Researcher: How does a nanobody grip a site where methionine and leucine sit among charged and polar side chains? The target is a putative endonuclease from Bacteroidota.

Target: MKHFVYILYSELHDKYYKGYSTAPYKRLEQHNTGESRYTRTFLPWIIVYLELLPDKTSALKREKSLKKYAKNQIKALMLSPKKNLN

Starting binder: QLQLVESGGGLVQAGGSLRLSCTASGSTKLMGWFRQGPGKEREFVAVINVSRGTTYYVDSVKGRFTISRDNAKNTLYLQMNSLKSEDTAVYYCAALRFEGGEKRVYWGKGTRVTVSS

Predicted starting complex, target first:
Amino acid sequence: MKHFVYILYSELHDKYYKGYSTAPYKRLEQHNTGESRYTRTFLPWIIVYLELLPDKTSALKREKSLKKYAKNQIKALMLSPKKNLN
Amino acid sequence: QLQLVESGGGLVQAGGSLRLSCTASGSTKLMGWFRQGPGKEREFVAVINVSRGTTYYVDSVKGRFTISRDNAKNTLYLQMNSLKSEDTAVYYCAALRFEGGEKRVYWGKGTRVTVSS
């Protein structure tokens, strides 16, 4: 089972959402169809960062770390190559 | 396809200044500079949000480098002051667009900066 952390961006609202999923593209679809109360307020969303972690524990730690990033730090991540960093 | 063309690289003495330019063939959402020094991986330098004008820099260049943009010309700049030998690298322009609901990142071919003592 694969464990991902991801960052969504809403360009219209300049909002970021950080999450954990085993199926990030399916999760993105659920967000964009309004299945989550918070994220349906800021439609539409796209994935701007995706990182594979070896297990759920490390993925949840990474998610917590990413939630501390300021918007401009996330913008640097958005331009970076798609290599995963642990 | 978005094309990015860098210019302004060259040889400069330590303590000197250089301005890099990058012209984009179309609209972008974010633009930035990366660099790759000899034997090193490509590293982030600076980014600007095109619509908001907000900027972010790697710590090693703060106070020395300034990223800016001329929106009318679709041109990104990097003003590099107080240059050090460790700034020697190929500098790459990068830009981001959203296309068909996906993030797309485009890169220039790079421009070489050599800082001599």
């Amino acid at each position: 089972m694969k464990h991902f952390v991801y960052i969504l961006y809403s360009e219209l609202h300049d909002k970021y959402y950080k999450g954990y999923s085993t199926a990030p593209y399916k999760r993105l679809e659920q967000h964009n169809t309004g299945e989550s109360r918070y994220t349906r307020t800021f439609l539409p969303w796209i994935i701007v960062y995706l990182e594979l972690l070896p297990d759920k524990t490390s993925a949840l730690k990474r998610e917590k770390s990413l939630k501390k990033y300021a918007k401009n730090q996330i913008k640097a991540l958005m331009l970076s190559p798609k290599k995963n960093l642990n | 396809q978005l094309q990015l063309v860098e210019s302004g690289g060259g040889l400069v003495q330590a303590g000197g200044s250089l301005r890099l330019s990058c012209t984009a063939s179309g609209s972008t959402k974010l633009m930035g500079w990366f660099r790759q020094g000899p034997g090193k991986e490509r590293e982030f330098v600076a980014v600007i949000n095109v619509s908001r004008g907000t900027t972010y820099y790697v710590d090693s260049v703060k106070g020395r480098f300034t990223i800016s943009r001329d929106n009318a010309k679709n041109t990104l700049y990097l003003q590099m002051n107080s240059l050090k030998s460790e700034d020697t690298a190929v500098y790459y322009c990068a830009a981001l667009r959203f296309e068909g609901g996906e993030k797309r990142v485009y890169w220039g071919k790079g421009t070489r900066v050599t800082v001599s003592s």

Modeller: It has to cover nonpolar surface without stranding polar groups. The structures and binding changes here are computed, not measured. Numbering runs sequentially along each chain, not by an antibody scheme.

Researcher: Binder Phe98 touches target Tyr9, Glu11, Ile46 and Met78; binder Arg104 has no steady partner. Would Phe98Ile with Arg104Lys hurt the grip?

Modeller: No, predicted binding holds about steady, so the parent, our best design so far, stays. Ile98 loses only Met78, suggesting the ring is dispensable, and Lys104 finds no partner either.

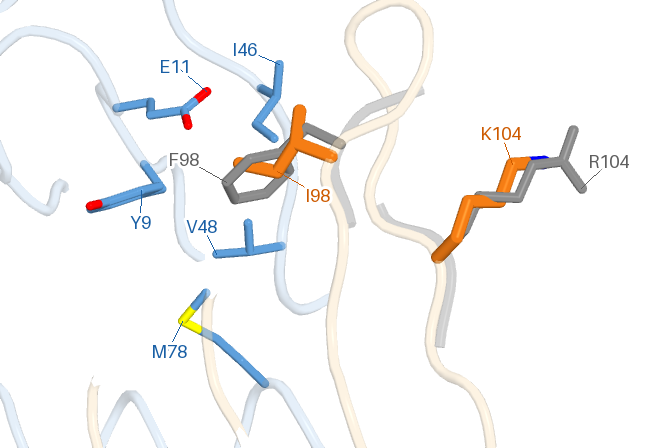
Phe98Ile and Arg104Lys (old side chains gray, new orange), with target Tyr9, Ile46 and Met78 in blue. In every panel, a dashed line is a polar contact in that particular model; the text goes by what most predictions agree on, which may be fewer bonds.

Researcher: Binder Thr54 grazes target Asn72, and Leu96 rests on target Met78. What's the effect of Thr54Ser with Leu96Gln?

Modeller: Strongly negative, as predicted, with no reliable binding pose. A polar amide may suit methionine poorly, though neither replacement is isolated.

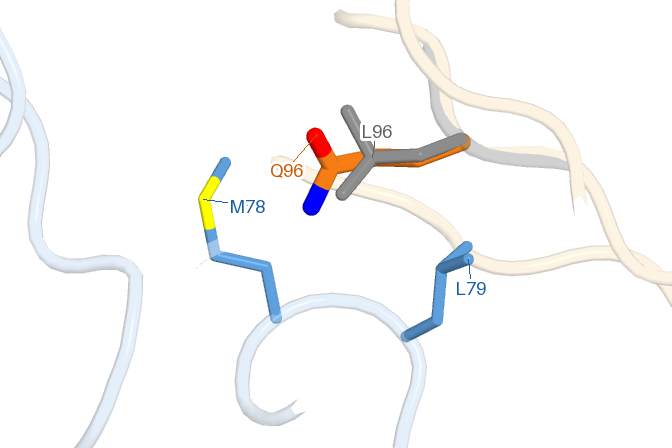
Leu96Gln on the parent's pose, with target Met78 and Leu79.

Researcher: Binder Lys29 forms a salt bridge with target Glu11; Leu30 contacts target Lys75, Met78 and Leu79. How does binding shift with Lys29Glu and Leu30Ser?

Modeller: Sharply downward in the prediction, leaving the placement uncertain. Glutamate could repel Glu11, and serine offers little nonpolar surface.

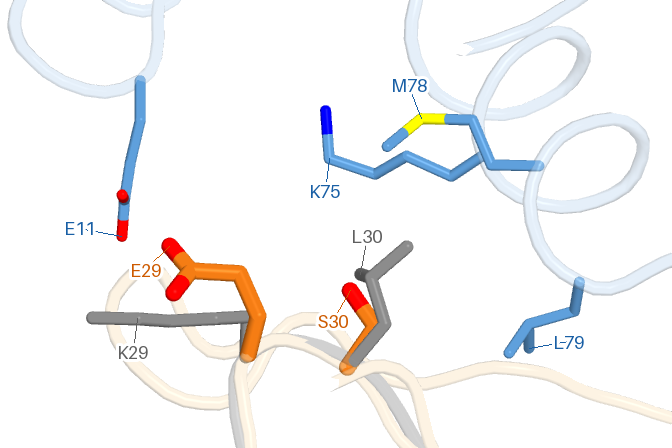
Lys29Glu and Leu30Ser on the parent's pose, with target Glu11, Lys75, Met78 and Leu79.

Researcher: Do Lys29Tyr and Phe98Tyr, both at positions touching target Glu11, leave affinity intact?

Modeller: No, predicted affinity drops steeply, and no dependable pose emerges. Burying a hydroxyl near target Ile46 might be costly.

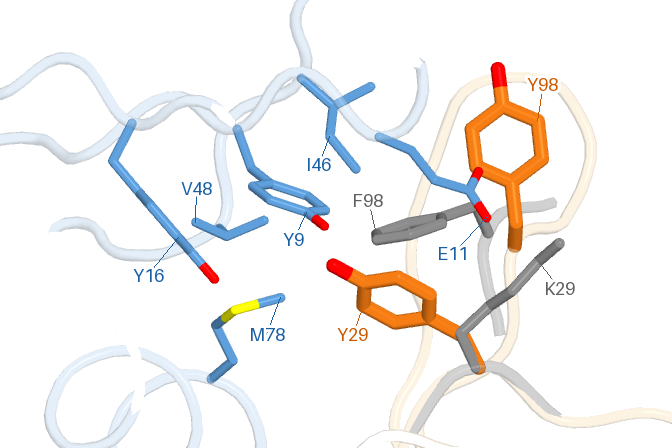
Lys29Tyr and Phe98Tyr on the parent's pose, with target Tyr9, Glu11 and Ile46.

Researcher: Binder Lys103 hydrogen-bonds to the backbone of target Val48 and Met78. Is Lys103Arg, with Lys29Arg beside target Glu11, stronger or weaker than the parent?

Modeller: Much weaker, by prediction, with the pose unresolved. Both charges survive, so shape probably matters: arginine's broad tip may not fit where lysine meets the backbone.

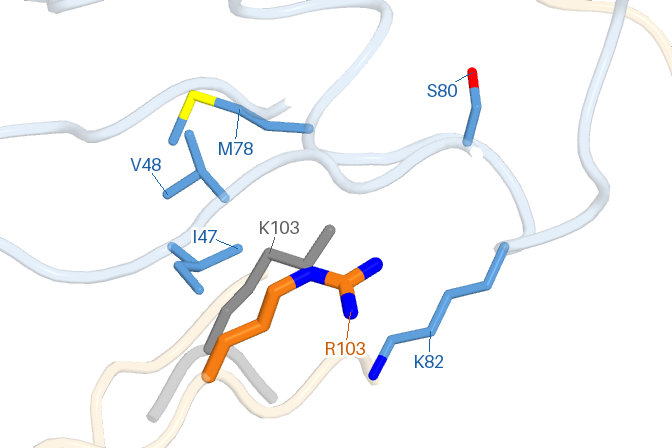
Lys103Arg on the parent's pose, with target Val48 and Met78.

Researcher: Suppose Lys29Phe and Thr54His replace the residues meeting target Glu11 and Asn72. Is this a poorer binder?

Modeller: No, it is predicted to be about as good, and the parent stays. Phe29 lies against target Tyr9 and Met78, while His54 still skims Asn72. The new packing may offset the lost salt bridge.

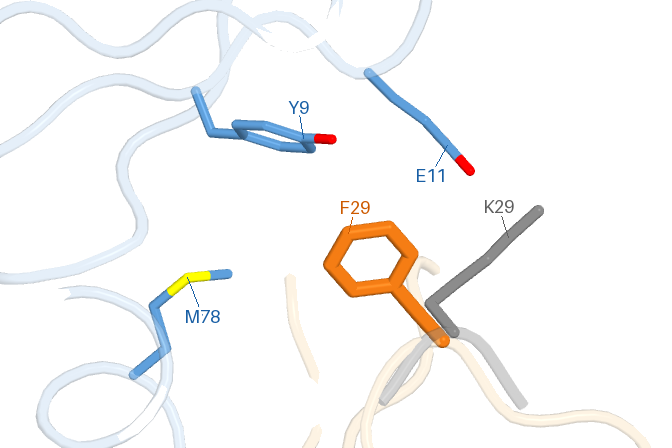
Lys29Phe, with target Tyr9, Glu11 and Met78.

Researcher: Binder Ala95 just reaches target Leu79. Would Ala95Leu hurt the grip, combined with Phe98Asp at the ring touching target Tyr9 and Glu11?

Modeller: Yes, modelled binding weakens greatly, with no trustworthy pose. Aspartate may be repelled by Glu11, and leucine may lack room.

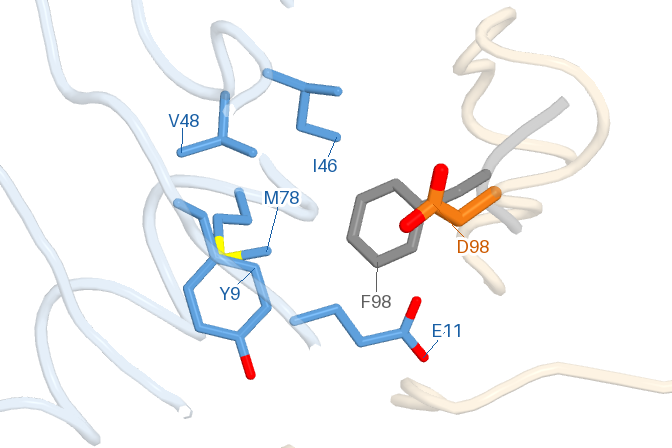
Phe98Asp on the parent's pose, with target Tyr9, Glu11 and Ile46.

Researcher: Binder Leu96 and Lys103 both contact target Met78. What's the effect of Leu96Val with Lys103Pro?

Modeller: The prediction is heavily negative. The new contacts are uncertain, but proline cannot donate lysine's hydrogen bonds and may distort the loop.

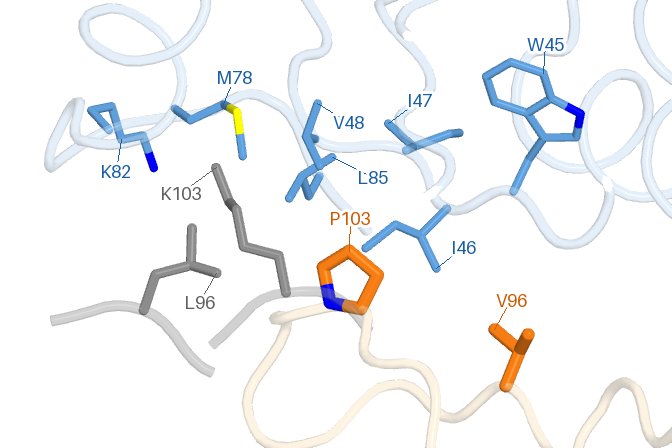
Leu96Val and Lys103Pro, with target Val48 and Met78.

Researcher: Binder Asn49 leans on target Lys75. How does binding shift with Asn49Gln, plus Ala95Ile near target Leu79?

Modeller: Computed binding shifts far downward, without a settled pose. Both replacements add bulk, so either might cause crowding.

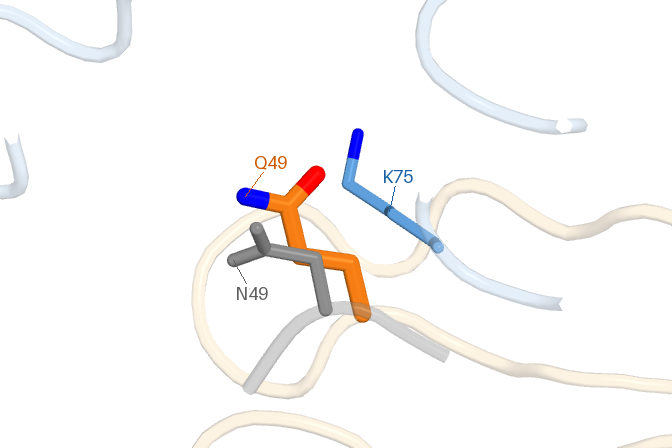
Asn49Gln, with target Lys75.

Researcher: Binder Tyr56 covers target Asn72, Gln73 and Ala76. Does Tyr56Trp, with Ala95Met near target Leu79, leave affinity intact?

Modeller: No, expected affinity falls sharply, and the binder cannot be placed reliably. Tryptophan may fit this helix poorly, or methionine may overfill alanine's space.

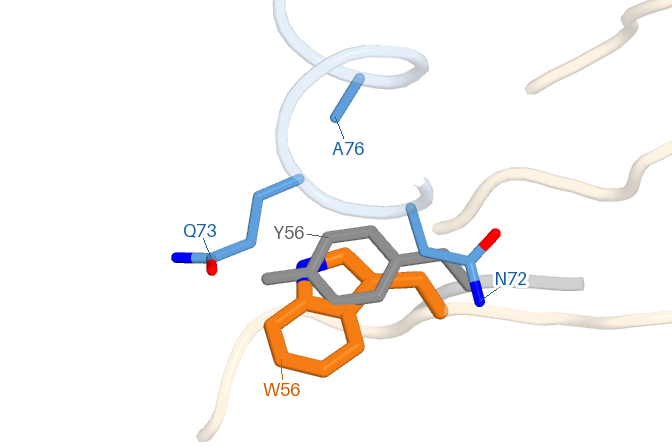
Tyr56Trp, with target Asn72, Gln73 and Ala76.

Researcher: Lys29Tyr and Ala95Trp change the residues bridging to target Glu11 and brushing target Leu79. Stronger or weaker?

Modeller: Far weaker in the model, with no clear pose. Since phenylalanine is tolerated at binder position 29, I suspect the tryptophan, although tyrosine remains in doubt too.

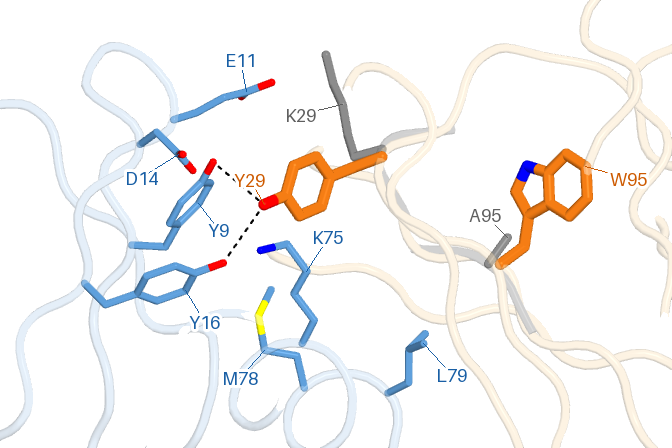
Lys29Tyr and Ala95Trp, with target Tyr9, Glu11 and Leu79.

Researcher: Binder Arg52 makes a salt bridge with target Asp14. Suppose Arg52Lys comes with Ala95Tyr, again near target Leu79. A poorer binder?

Modeller: Yes, predicted to be much poorer, with its contacts unresolved. Every enlargement of Ala95 accompanies a large loss, suggesting limited room, though each comes with another replacement.

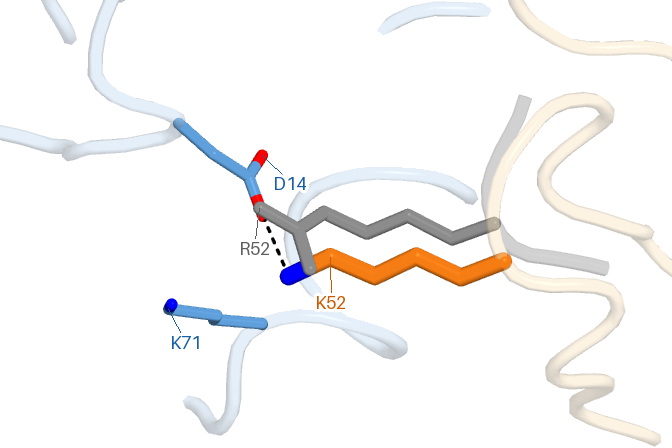
Arg52Lys, with target Asp14 and Lys71.

Researcher: Would Arg52Gly with Thr54Ser hurt the grip, given arginine's bridge to target Asp14 and threonine's faint contact with target Asn72?

Modeller: No, predicted binding improves, and this becomes the parent. Gly52 has no steady contact, but Ser54 hydrogen-bonds to Asn72. Glycine's flexibility may help serine get there, though their contributions cannot be separated.

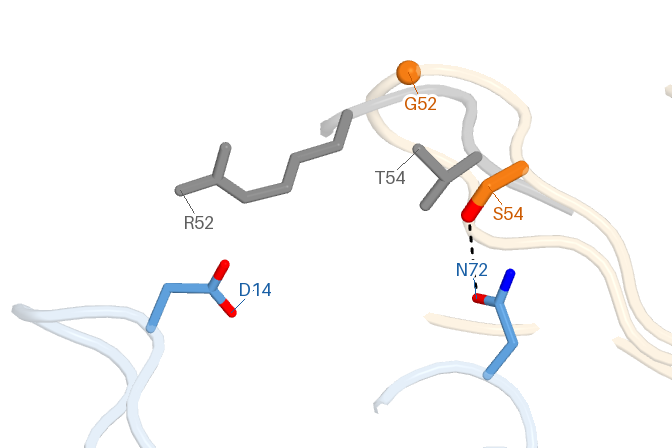
Arg52Gly and Thr54Ser, with target Asp14 and Asn72.

Researcher: In this parent, Asn49 touches target Lys75 and Ala94 grazes target Leu79. What's the effect of Asn49Tyr with Ala94Tyr?

Modeller: Strongly negative in the prediction, with no credible pose. Either ring could be too large for its position.

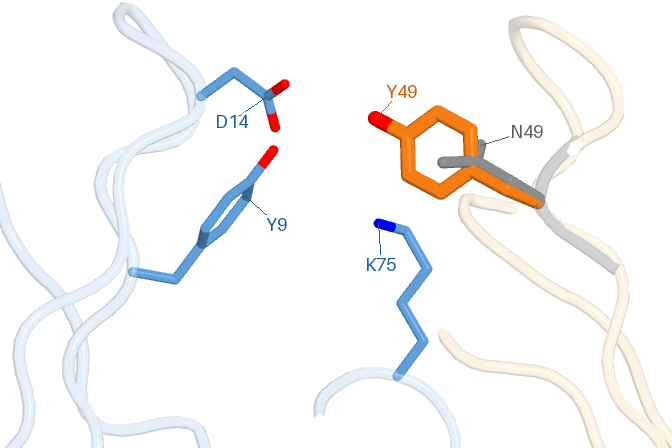
Asn49Tyr on the parent's pose, with target Tyr9, Asp14 and Lys75.

Researcher: Binder Lys103 still bonds to the target backbone, and Val105 sits against target Leu79. How does binding shift with Lys103Ile and Val105Ile?

Modeller: Steeply downward, as computed, and the placement is unclear. Losing lysine's hydrogen bonds probably hurts, and Ile105 may crowd Leu79.

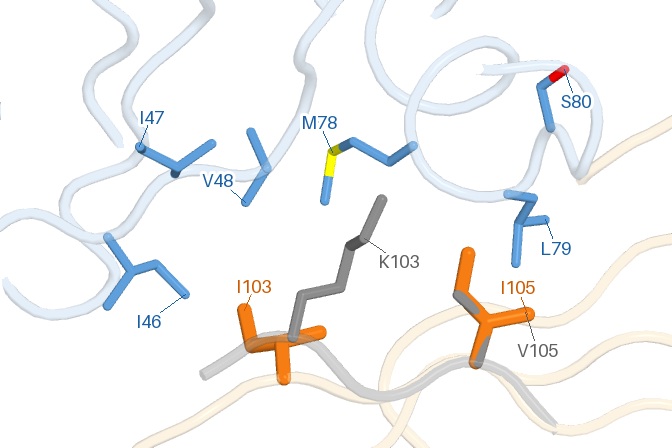
Lys103Ile and Val105Ile on the parent's pose, with target Val48, Met78 and Leu79.

Researcher: Binder Asn49 meets target Lys75, while Phe98 spans target Tyr9, Glu11, Ile46 and Met78. Does Asn49Asp with Phe98Ile leave affinity unchanged?

Modeller: No, predicted affinity increases, and both replacements join the parent. Asp49 forms a salt bridge with Lys75, which also gains a hydrogen bond from binder Ser54. Ile98 again loses only Met78. Its earlier trial being neutral, the charge pair is the likelier cause, though it is never tested alone.

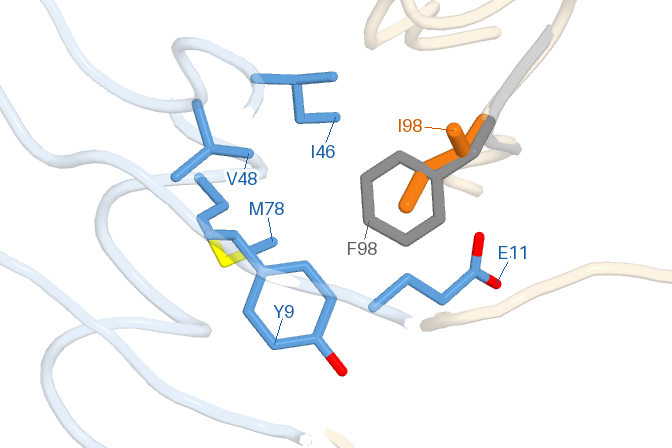
Phe98Ile, with target Tyr9, Glu11, Ile46 and Met78.

Researcher: Binder Leu96 touches target Met78; binder Glu99 has no steady partner. Is Leu96Val with Glu99Pro stronger or weaker than that parent?

Modeller: Weaker, by prediction. Val96 touches both target Met78 and Leu79, and Pro99 has no steady partner, so the contacts don't explain the loss.

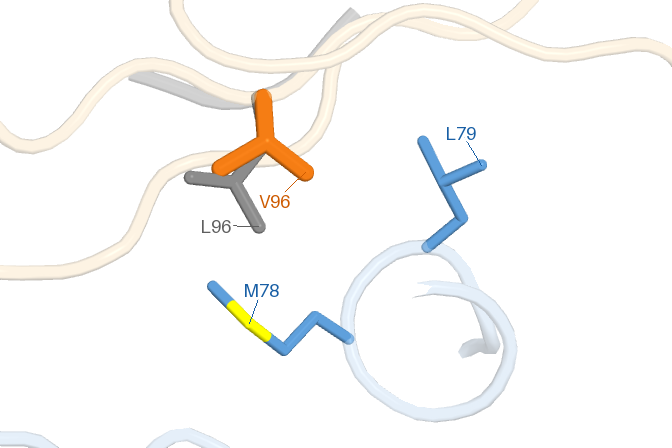
Leu96Val, with target Met78 and Leu79.

Researcher: Suppose Leu96Val, beside target Met78, comes with Lys103Leu at the residue bonded to the target backbone. A poorer binder?

Modeller: Yes, it is predicted to be poorer. Val96 again meets target Met78 and Leu79. Leu103 still touches target Val48 but loses the hydrogen bonds, suggesting packing alone cannot replace them, though valine may share the cost.

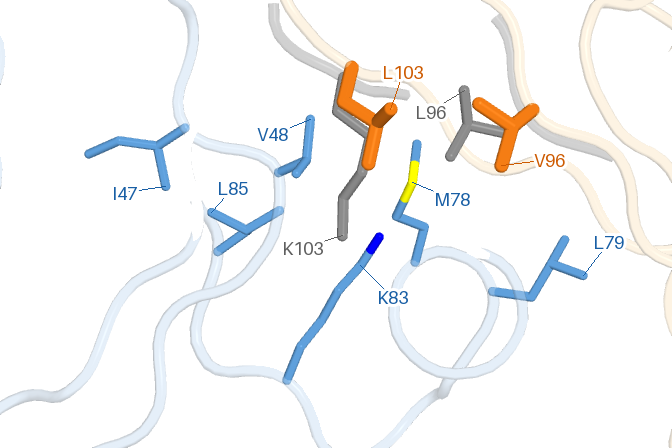
Leu96Val and Lys103Leu, with target Val48, Met78 and Leu79.

Researcher: Which design comes out best?

Modeller: The one carrying Asn49Asp, Arg52Gly, Thr54Ser and Phe98Ile. It is predicted to bind far better than the start, with moderate confidence in the interface.

Final binder: QLQLVESGGGLVQAGGSLRLSCTASGSTKLMGWFRQGPGKEREFVAVIDVSGGSTYYVDSVKGRFTISRDNAKNTLYLQMNSLKSEDTAVYYCAALRIEGGEKRVYWGKGTRVTVSS

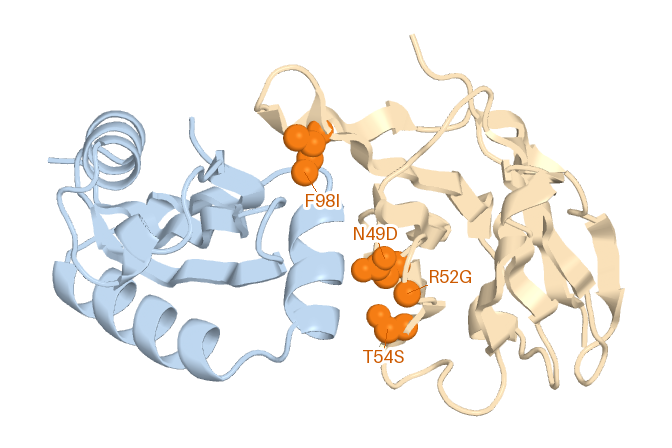
The final complex, target pale blue and binder pale orange, with side chains that differ from the start as orange spheres.

Researcher: What does this target want from a binder?

Modeller: The predictions favor nonpolar cover for target Ala76, Met78 and Leu79, supplied by binder Leu30, Phe34, Phe44, Val47, Leu96 and Val105, with Tyr56 along the same helix. Isoleucine or phenylalanine at binder position 98 suits target Tyr9 and Ile46.

Around that patch they favor well-placed polar groups: binder Asp49 for target Lys75, Ser54 for target Asn72 and Lys75, and Lys103 for the backbone of target Val48 and Met78. The starting salt bridges from binder positions 29 and 52 appear expendable.

They disfavor bulk at binder positions 49, 94 and 95, polar replacements at 30, 96 and 98, and losing Lys103. Because every trial pairs two replacements, each of those cautions is an inference.